Shaping a nanobody against a J domain-containing protein

A helical surface crowded with charged side chains is an awkward thing to bind. Covering a charge strips away its water, so a binder must offer a polar partner in return while making good use of the few nonpolar spots. The target here, a J domain-containing protein from an Armatimonadota bacterium, presents such a surface, and the binder is a nanobody (VHH).

Target sequence: MSTARRAYNLLRAYINREWERLESVFRADAERELEESLSPTAVPAPPQTSDQSERTDVETSEQERRLQEAYRVLGLNRDASLTDLKRAYRRLSERSRPTNFPDGSEERKRAARIHLKVQEAYDTLLPVLDARMRRFKSLDLD

Starting nanobody: DVQLQASGGGSVQAGGSLRLSCVASQNIFSSYASGWYRQVPGSQRERVALILDGSIYYAGSVEGRFTISRDNAKNSIYLQMNNLKPEDSAVYYCRAYGDDSYWGQGTQVTVSS

Structure prediction before any mutation:
């Protein structure tokens, strides 16, 4: 049995596991896409005339939800370092490259969706963890 | 390392058009995902258009009005923006993915009504 076939089977199994692990994330995406396609007649709820503290709490809640999803996508704990982030990104992005899989295959479609989410998660976390690192270095210099 | 140079921003009346360009210092666009993002002050950066494995994805708010394209021989991607609306006003960033994430500097697009 060839080493290349064994390596591909492991990669295929990896992508299918990641697809299952991220099922709730993909379901939320599908619901949003469906709602967007149906919403030409739906009026988004108008912004409530609320005080700034309620608006700040809603924005903070949404930001935390987005961060939590990014950690989930990359398989990272909240305690993850910048190094952990880059390592997870490199591993997931390389393994989810659609060209790793046969054209037209289900694995290729899944890989493309995973690849996109991994990049979105990296975009969300990189500035947060990079800013935390820069703040730490600034304190060290004093 | 990889550097991205974005250009083509400016001010335009609603209904107008602009074409953004992004040139990479290395051949990065042919092997990995690349695209355009935009950011309004106080909001998170959002994906506008992406090329991945020959497939193109658009944000719903710009589909039918914006067109992303790639010229691998020139190490460039482009964003043609037609029928611009004031809601499209933002700083636009090009992006390439590789062993890390690479961003161009922003180019301001301002659409007045």
């Amino acid at each position: 049995m060839s080493t290349a076939r064994r390596a591909y089977n492991l990669l295929r199994a990896y992508i299918n596991r990641e697809w299952e692990r991220l099922e709730s994330v993909f379901r939320a995406d599908a619901e949003r896409e469906l709602e967007e396609s149906l919403s030409p007649t739906a009026v988004p709820a108008p912004p409530q005339t609320s005080d700034q503290s309620e608006r700040t709490d809603v924005e903070t809640s949404e930001q935390e939800r987005r961060l939590q999803e990014a950690y989930r996508v990359l398989g990272l704990n909240r305690d993850a370092s910048l190094t952990d982030l880059k390592r997870a990104y490199r591993r997931l992005s390389e393994r989810s490259r659609p060209t790793n899989f046969p054209d037209g295959s289900e694995e290729r479609k899944r890989a493309a969706r995973i690849h996109l989410k991994v990049q979105e998660a990296y975009d969300t976390l990189l500035p947060v963890l990079d800013a935390r690192m820069r703040r730490f270095k600034s304190l060290d210099l004093d | 390392d990889v550097q991205l140079q974005a250009s083509g921003g400016g001010s335009v009346q609603a209904g107008g058009s602009l074409r953004l360009s992004c040139v990479a210092s290395q051949n990065i666009f042919s092997s990995y995902a690349s695209g355009w993002y935009r950011q309004v002050p106080g909001s998170q950066r959002e994906r506008v258009a992406l090329i991945l494995d020959g497939s193109i994805y658009y944000a719903g708010s710009v589909e039918g009005r914006f067109t992303i394209s790639r010229d691998n021989a020139k190490n460039s991607i482009y964003l043609q923006m037609n029928n611009l609306k004031p809601e499209d006003s933002a700083v636009y960033y090009c992006r390439a993915y590789g062993d890390d994430s690479y961003w161009g500097q922003g180019t301001q697009v301002t659409v007045s009504s």

Every structure and outcome below comes from computation, with no laboratory measurement behind it. Residues are numbered sequentially along each chain, not by an antibody scheme. Each round alters the template, the best design so far, and is judged against it. The first template is the starting nanobody, which the model cannot place on the target with confidence.

Round 1. With D to F at position 53, in CDR2, the binder is predicted to bind the target more loosely. An aromatic ring replaces a small acid, but neither version settles into a reliable pose, so no contact explains the loss. D53 stays.

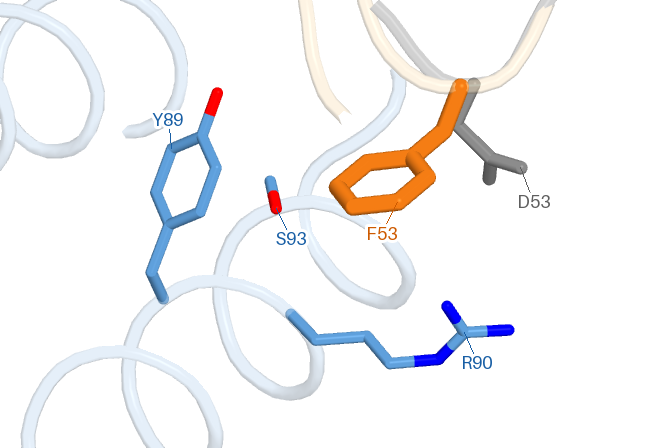
D to F at position 53 near target Y89, R90 and S93, with the old binder laid onto the new pose (old side chain gray, new one orange, target blue). These views use one predicted model apiece and draw its polar contacts as dashes; the discussion ignores those that don't recur across predictions.

Round 2. Change: Y to K at position 32, in CDR1. Predicted effect on the binder's hold: looser. Lysine trades a flat ring for a flexible positive charge. The placement remains uncertain, leaving the cause open, and Y32 is kept.

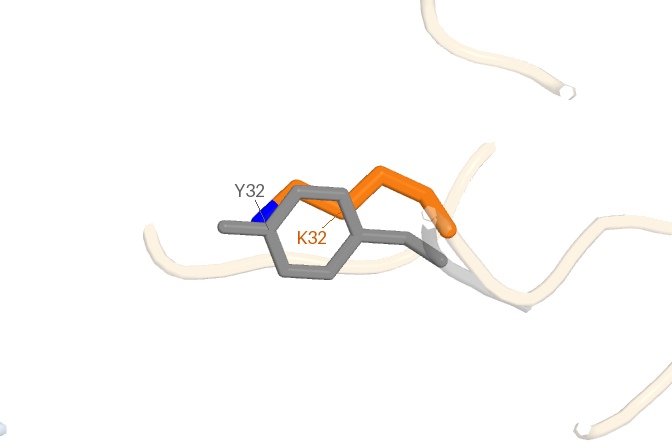
Y to K at position 32, old binder laid onto the new pose, with no target residue close enough to draw.

Round 3. According to the structural model, S to N at position 31 (CDR1) together with D to M at position 100 (CDR3) decreases binding. One change enlarges a polar side chain and the other removes a charge. Their effects cannot be separated, there is no dependable pose to consult, and both are dropped.

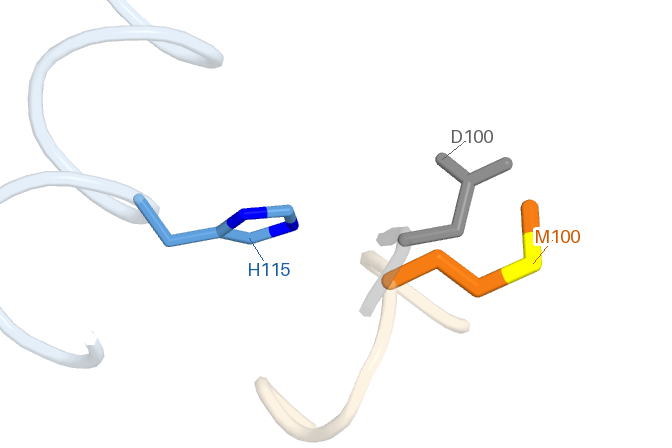
D to M at position 100 near target H115, old binder laid onto the new pose.

Round 4. Once Y to T at position 97 is made in CDR3, the modelled binding is weaker. Threonine keeps a hydroxyl but lacks tyrosine's reach and ring. That may matter, though no trustworthy pose shows it. Y97 remains.

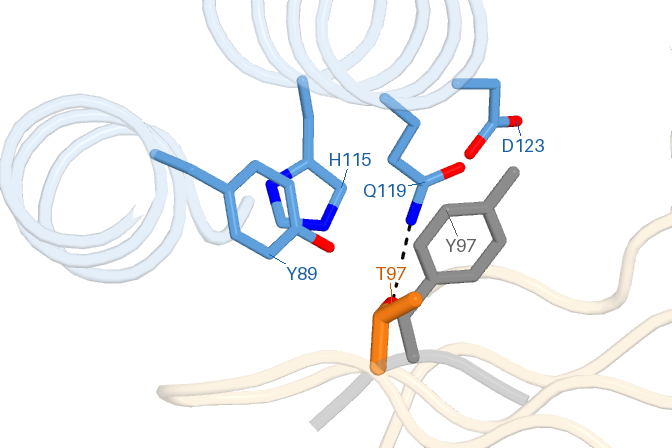
Y to T at position 97, with target Y89, H115, Q119 and D123.

Round 5. Change: G to P at position 98, in CDR3. Expected hold on the target: looser. Proline restricts the backbone where glycine leaves it free, but the complex is too uncertain to reveal any consequence. The template is unchanged.

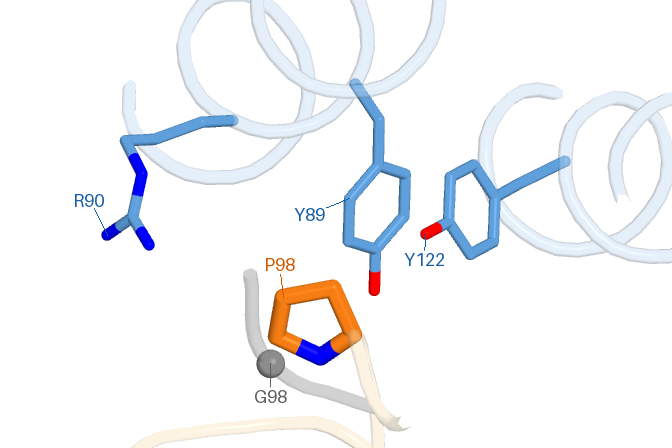
G to P at position 98 near target Y89, R90 and Y122, old binder laid onto the new pose.

Round 6. In the model, L to N at position 52, in CDR2, decreases binding. A polar amide replaces a nonpolar side chain of similar size. Again there are no reliable contacts to compare, and L52 is retained.

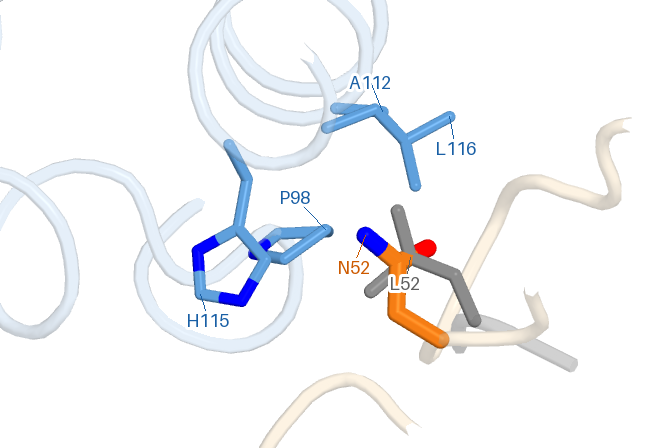
L to N at position 52, with target P98, A112, H115 and L116.

Round 7. With G to A at position 98, the binder is predicted to bind more loosely. Even one added methyl group does harm in this CDR3 position. Taken with round 5, this suggests that the loop needs glycine's flexibility or small size, though no firm pose confirms it. G98 stays.

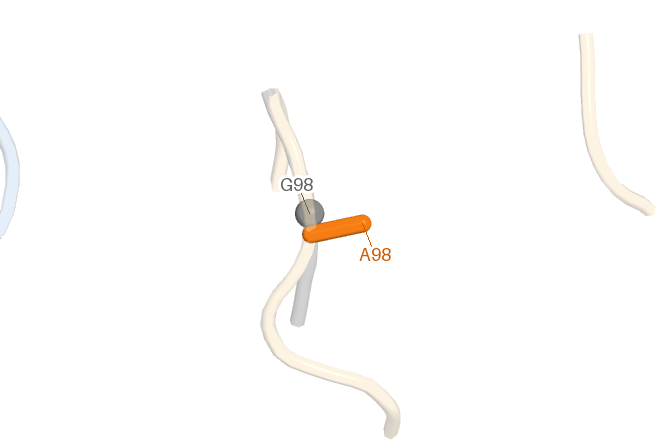
G to A at position 98, old binder laid onto the new pose, with no target residue close enough to draw.

Round 8. Change: I to T at position 56, in CDR2. Predicted effect on the hold: far tighter. The model now places the binder with confidence, yet T56 makes no consistent contact with the target, so the gain appears indirect. Threonine keeps isoleucine's branching while being smaller and more polar, which may suit the loop's shape or its exposure to water. This variant becomes the template.

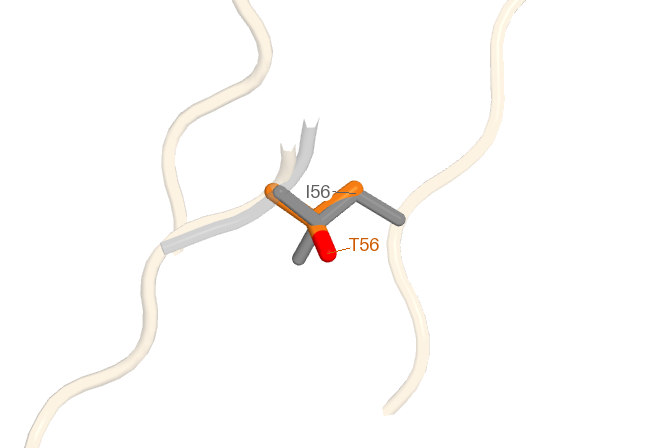
I to T at position 56, with no target residue close enough to draw.

Round 9. According to the model, R to D at position 95 with D to A at position 100, both in CDR3, greatly decreases binding. In the template, binder R95 forms a salt bridge with target D123, while binder D100 forms one with target K86 and hydrogen-bonds to target Y122. The variant has no reliable pose. An acid at 95 would be expected to repel D123, and alanine can make neither of D100's bonds, but the blame cannot be divided. Both changes are discarded.

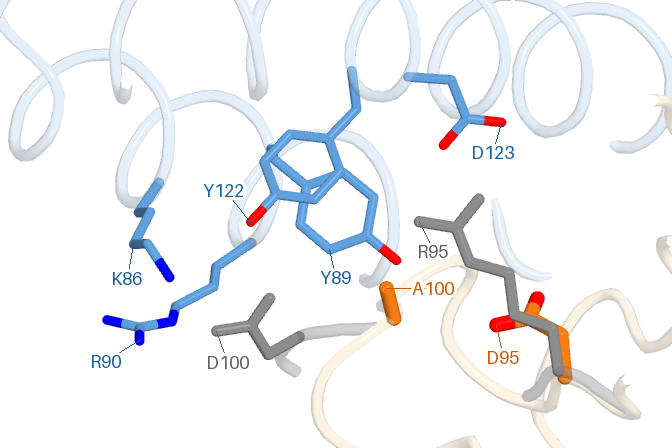
R to D at position 95 and D to A at position 100, laid onto the earlier pose, with target K86, Y122 and D123.

Round 10. With only D to S at position 100, the computed binding is far weaker, and the pose again becomes uncertain. Serine can hydrogen-bond, but it is shorter and cannot pair charges with target K86. This template therefore seems to depend on the acid, and D100 is kept.

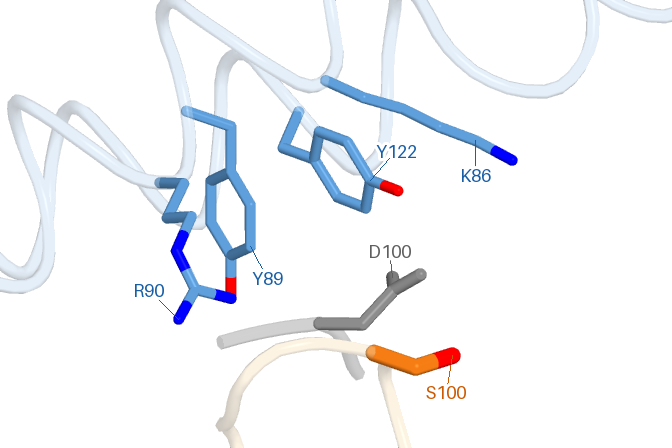
D to S at position 100, with target K86, Y89, R90 and Y122.

Round 11. Change: Y to M at position 57, in CDR2. Modelled effect on the hold: tighter. Binder Y57 rests against target L116, whereas M57 reaches L116, K117 and E120. Flexible methionine plausibly fits against both the leucine and the hydrocarbon stems of its charged neighbours. The pose also shifts: binder Y32 leaves target R97 and H115, and the backbone of binder G98 loses its hydrogen bond to target Y89. The gain outweighs these losses, and M57 is carried forward.

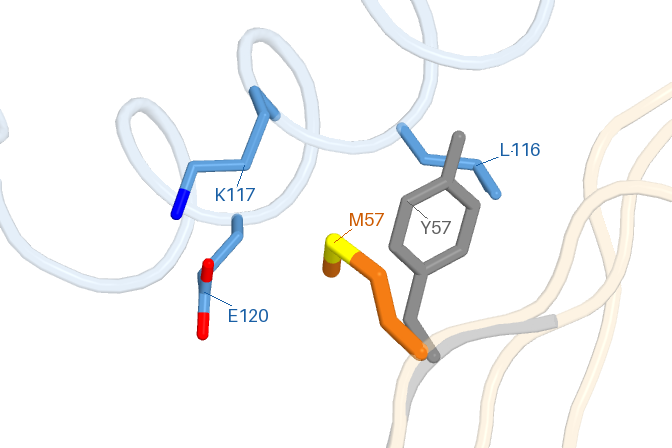
Y to M at position 57 with target L116, K117 and E120, old binder laid onto the new pose.

Round 12. The model indicates that G to E at position 54 with S to A at position 55, both in CDR2, increases binding. Binder G54 has no lasting contact, and E54 only grazes target K109. Binder S55 lies against target A112, while A55 meets both A112 and R113. A methyl group may suit that spot better than a hydroxyl, and an acid may be welcome near basic residues, but neither change is tested alone. Both enter the template.

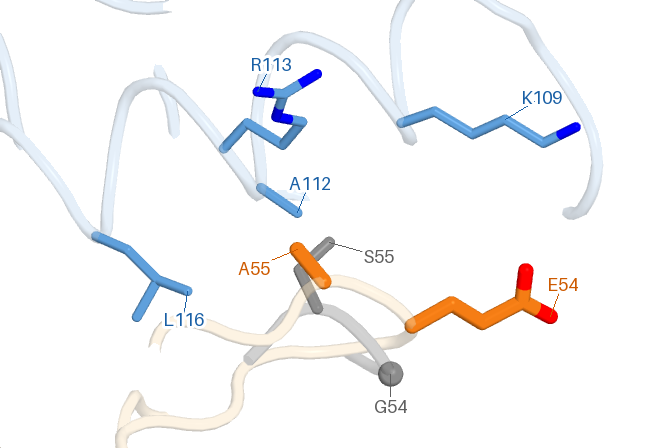
G to E at position 54 and S to A at position 55, with target K109, A112, R113 and L116.

Round 13. Once L to I at position 50 is made in CDR2, the binder is expected to bind more loosely. Both isomers contact target L116. Elsewhere, binder R47 gains packing against target E120, but binder Y97 loses its hydrogen bond to target D123. Branching nearer the backbone may nudge the interface enough to break that bond. L50 stays.

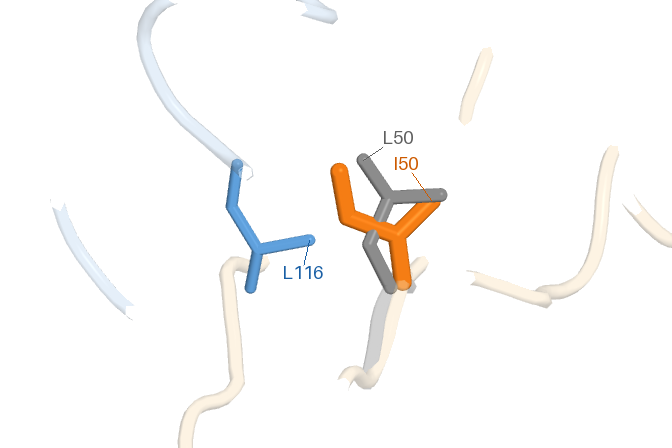
L to I at position 50, with target L116.

Round 14. Changes: D to L at position 53 (CDR2) and R to K at position 95 (CDR3). Predicted hold: far looser. L53 still sits against target P98 and R108 but cannot form D53's salt bridge with R108. K95 preserves the bridge to target D123, and binder R47 gains packing on target E120. The missing R108 bridge is the most visible suspect, although lysine may also be a poorer partner than arginine. Neither change is kept.

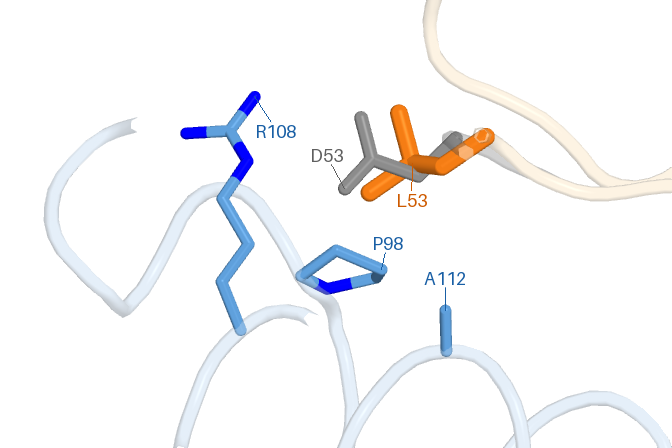
D to L at position 53, with target P98, R108 and A112.

Round 15. According to the model, Y to Q at position 32 leaves binding about the same. Neither side chain at this CDR1 position keeps contact with the target, which fits Y32's departure from the interface in round 11. The template retains Y32.

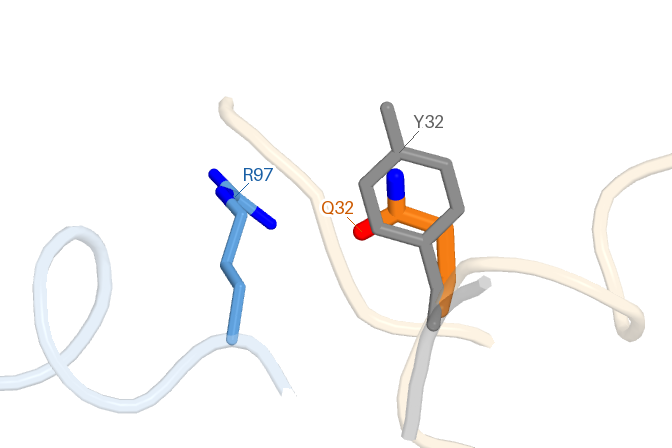
Y to Q at position 32, with target R97.

Round 16. With L to G at position 52 and D to S at position 53, predicted binding is far weaker. In the template's CDR2, L52 nestles among target P98, A112, H115 and L116, while D53 lies against P98 and pairs with R108. The variant cannot be placed reliably. It gives up nonpolar bulk and a matched charge together, so either loss could be responsible. Both changes are dropped.

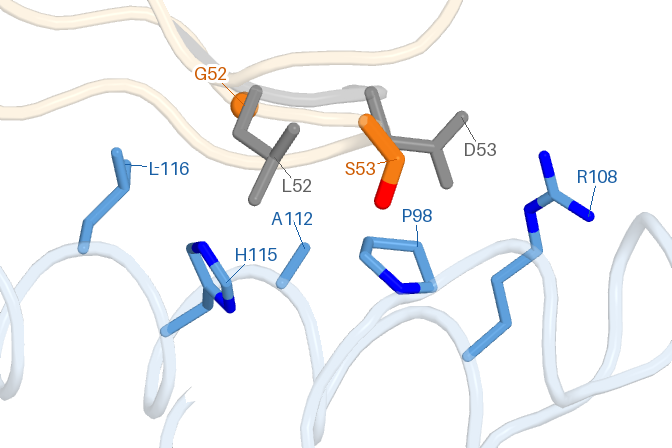
L to G at position 52 and D to S at position 53, laid onto the earlier pose, with target P98, R108, A112, H115 and L116.

Round 17. Changes: M to K at position 57 (CDR2) and Y to H at position 97 (CDR3). Computed effect on the hold: far looser. In the current template, M57 contacts target L116 and E120, and Y97 leans on target Q119 and hydrogen-bonds to D123. No dependable pose survives. Lysine would bring a charge against the leucine, and histidine may be too short to reach D123, but the two are not separated. The template stands.

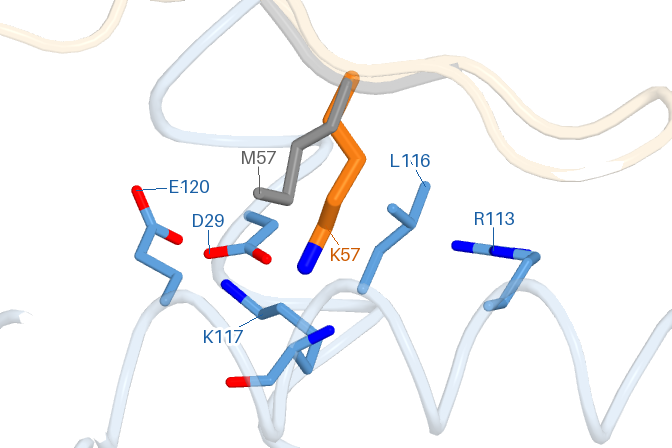
M to K at position 57, laid onto the earlier pose, with target R113, L116, K117 and E120.

The best design overall is the template from round 12, carrying T56, M57, E54 and A55. It is predicted to bind far better than the start, with moderate confidence in its interface.

Final nanobody: DVQLQASGGGSVQAGGSLRLSCVASQNIFSSYASGWYRQVPGSQRERVALILDEATMYAGSVEGRFTISRDNAKNSIYLQMNNLKPEDSAVYYCRAYGDDSYWGQGTQVTVSS

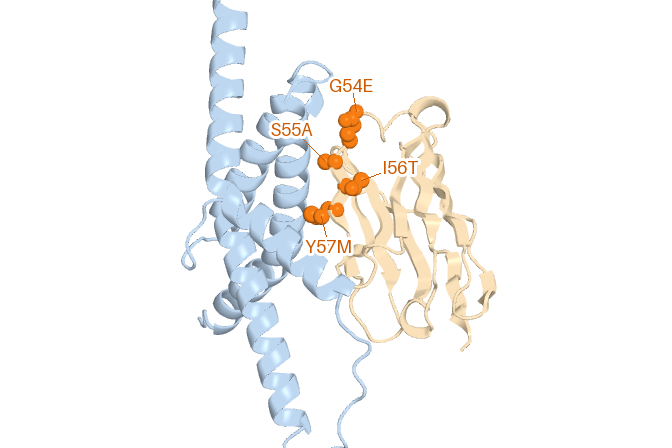
The whole final complex, target pale blue and binder pale orange, with side chains that differ from the start as orange spheres.

For this target, the predictions favor a nonpolar centre flanked by matched charges. The centre is target L116 and A112, covered by the binder's CDR2: leucine at 50 and 52, flexible methionine at 57, and small alanine at 55, which is supported only together with E54. Behind these contacts, threonine is preferred to isoleucine at 56.

On one flank, target R108 pairs with an acid at binder position 53. On the other, target D123 takes a salt bridge from binder R95 and hydrogen bonds from Y97 and framework Y37, while target E120 pairs with framework R47. Binder D100 matters in the earlier pose and is worth keeping, though it is not among the final contacts. Binder E63 lies near target E33, a possible repulsion that no round tests.

The predictions argue against removing the charges at binder positions 53, 95 and 100, shrinking L52 or Y97, or making position 57 charged, although several of these lessons rest on paired changes. They also disfavor isoleucine at 50 and, at least in the starting design, replacing G98.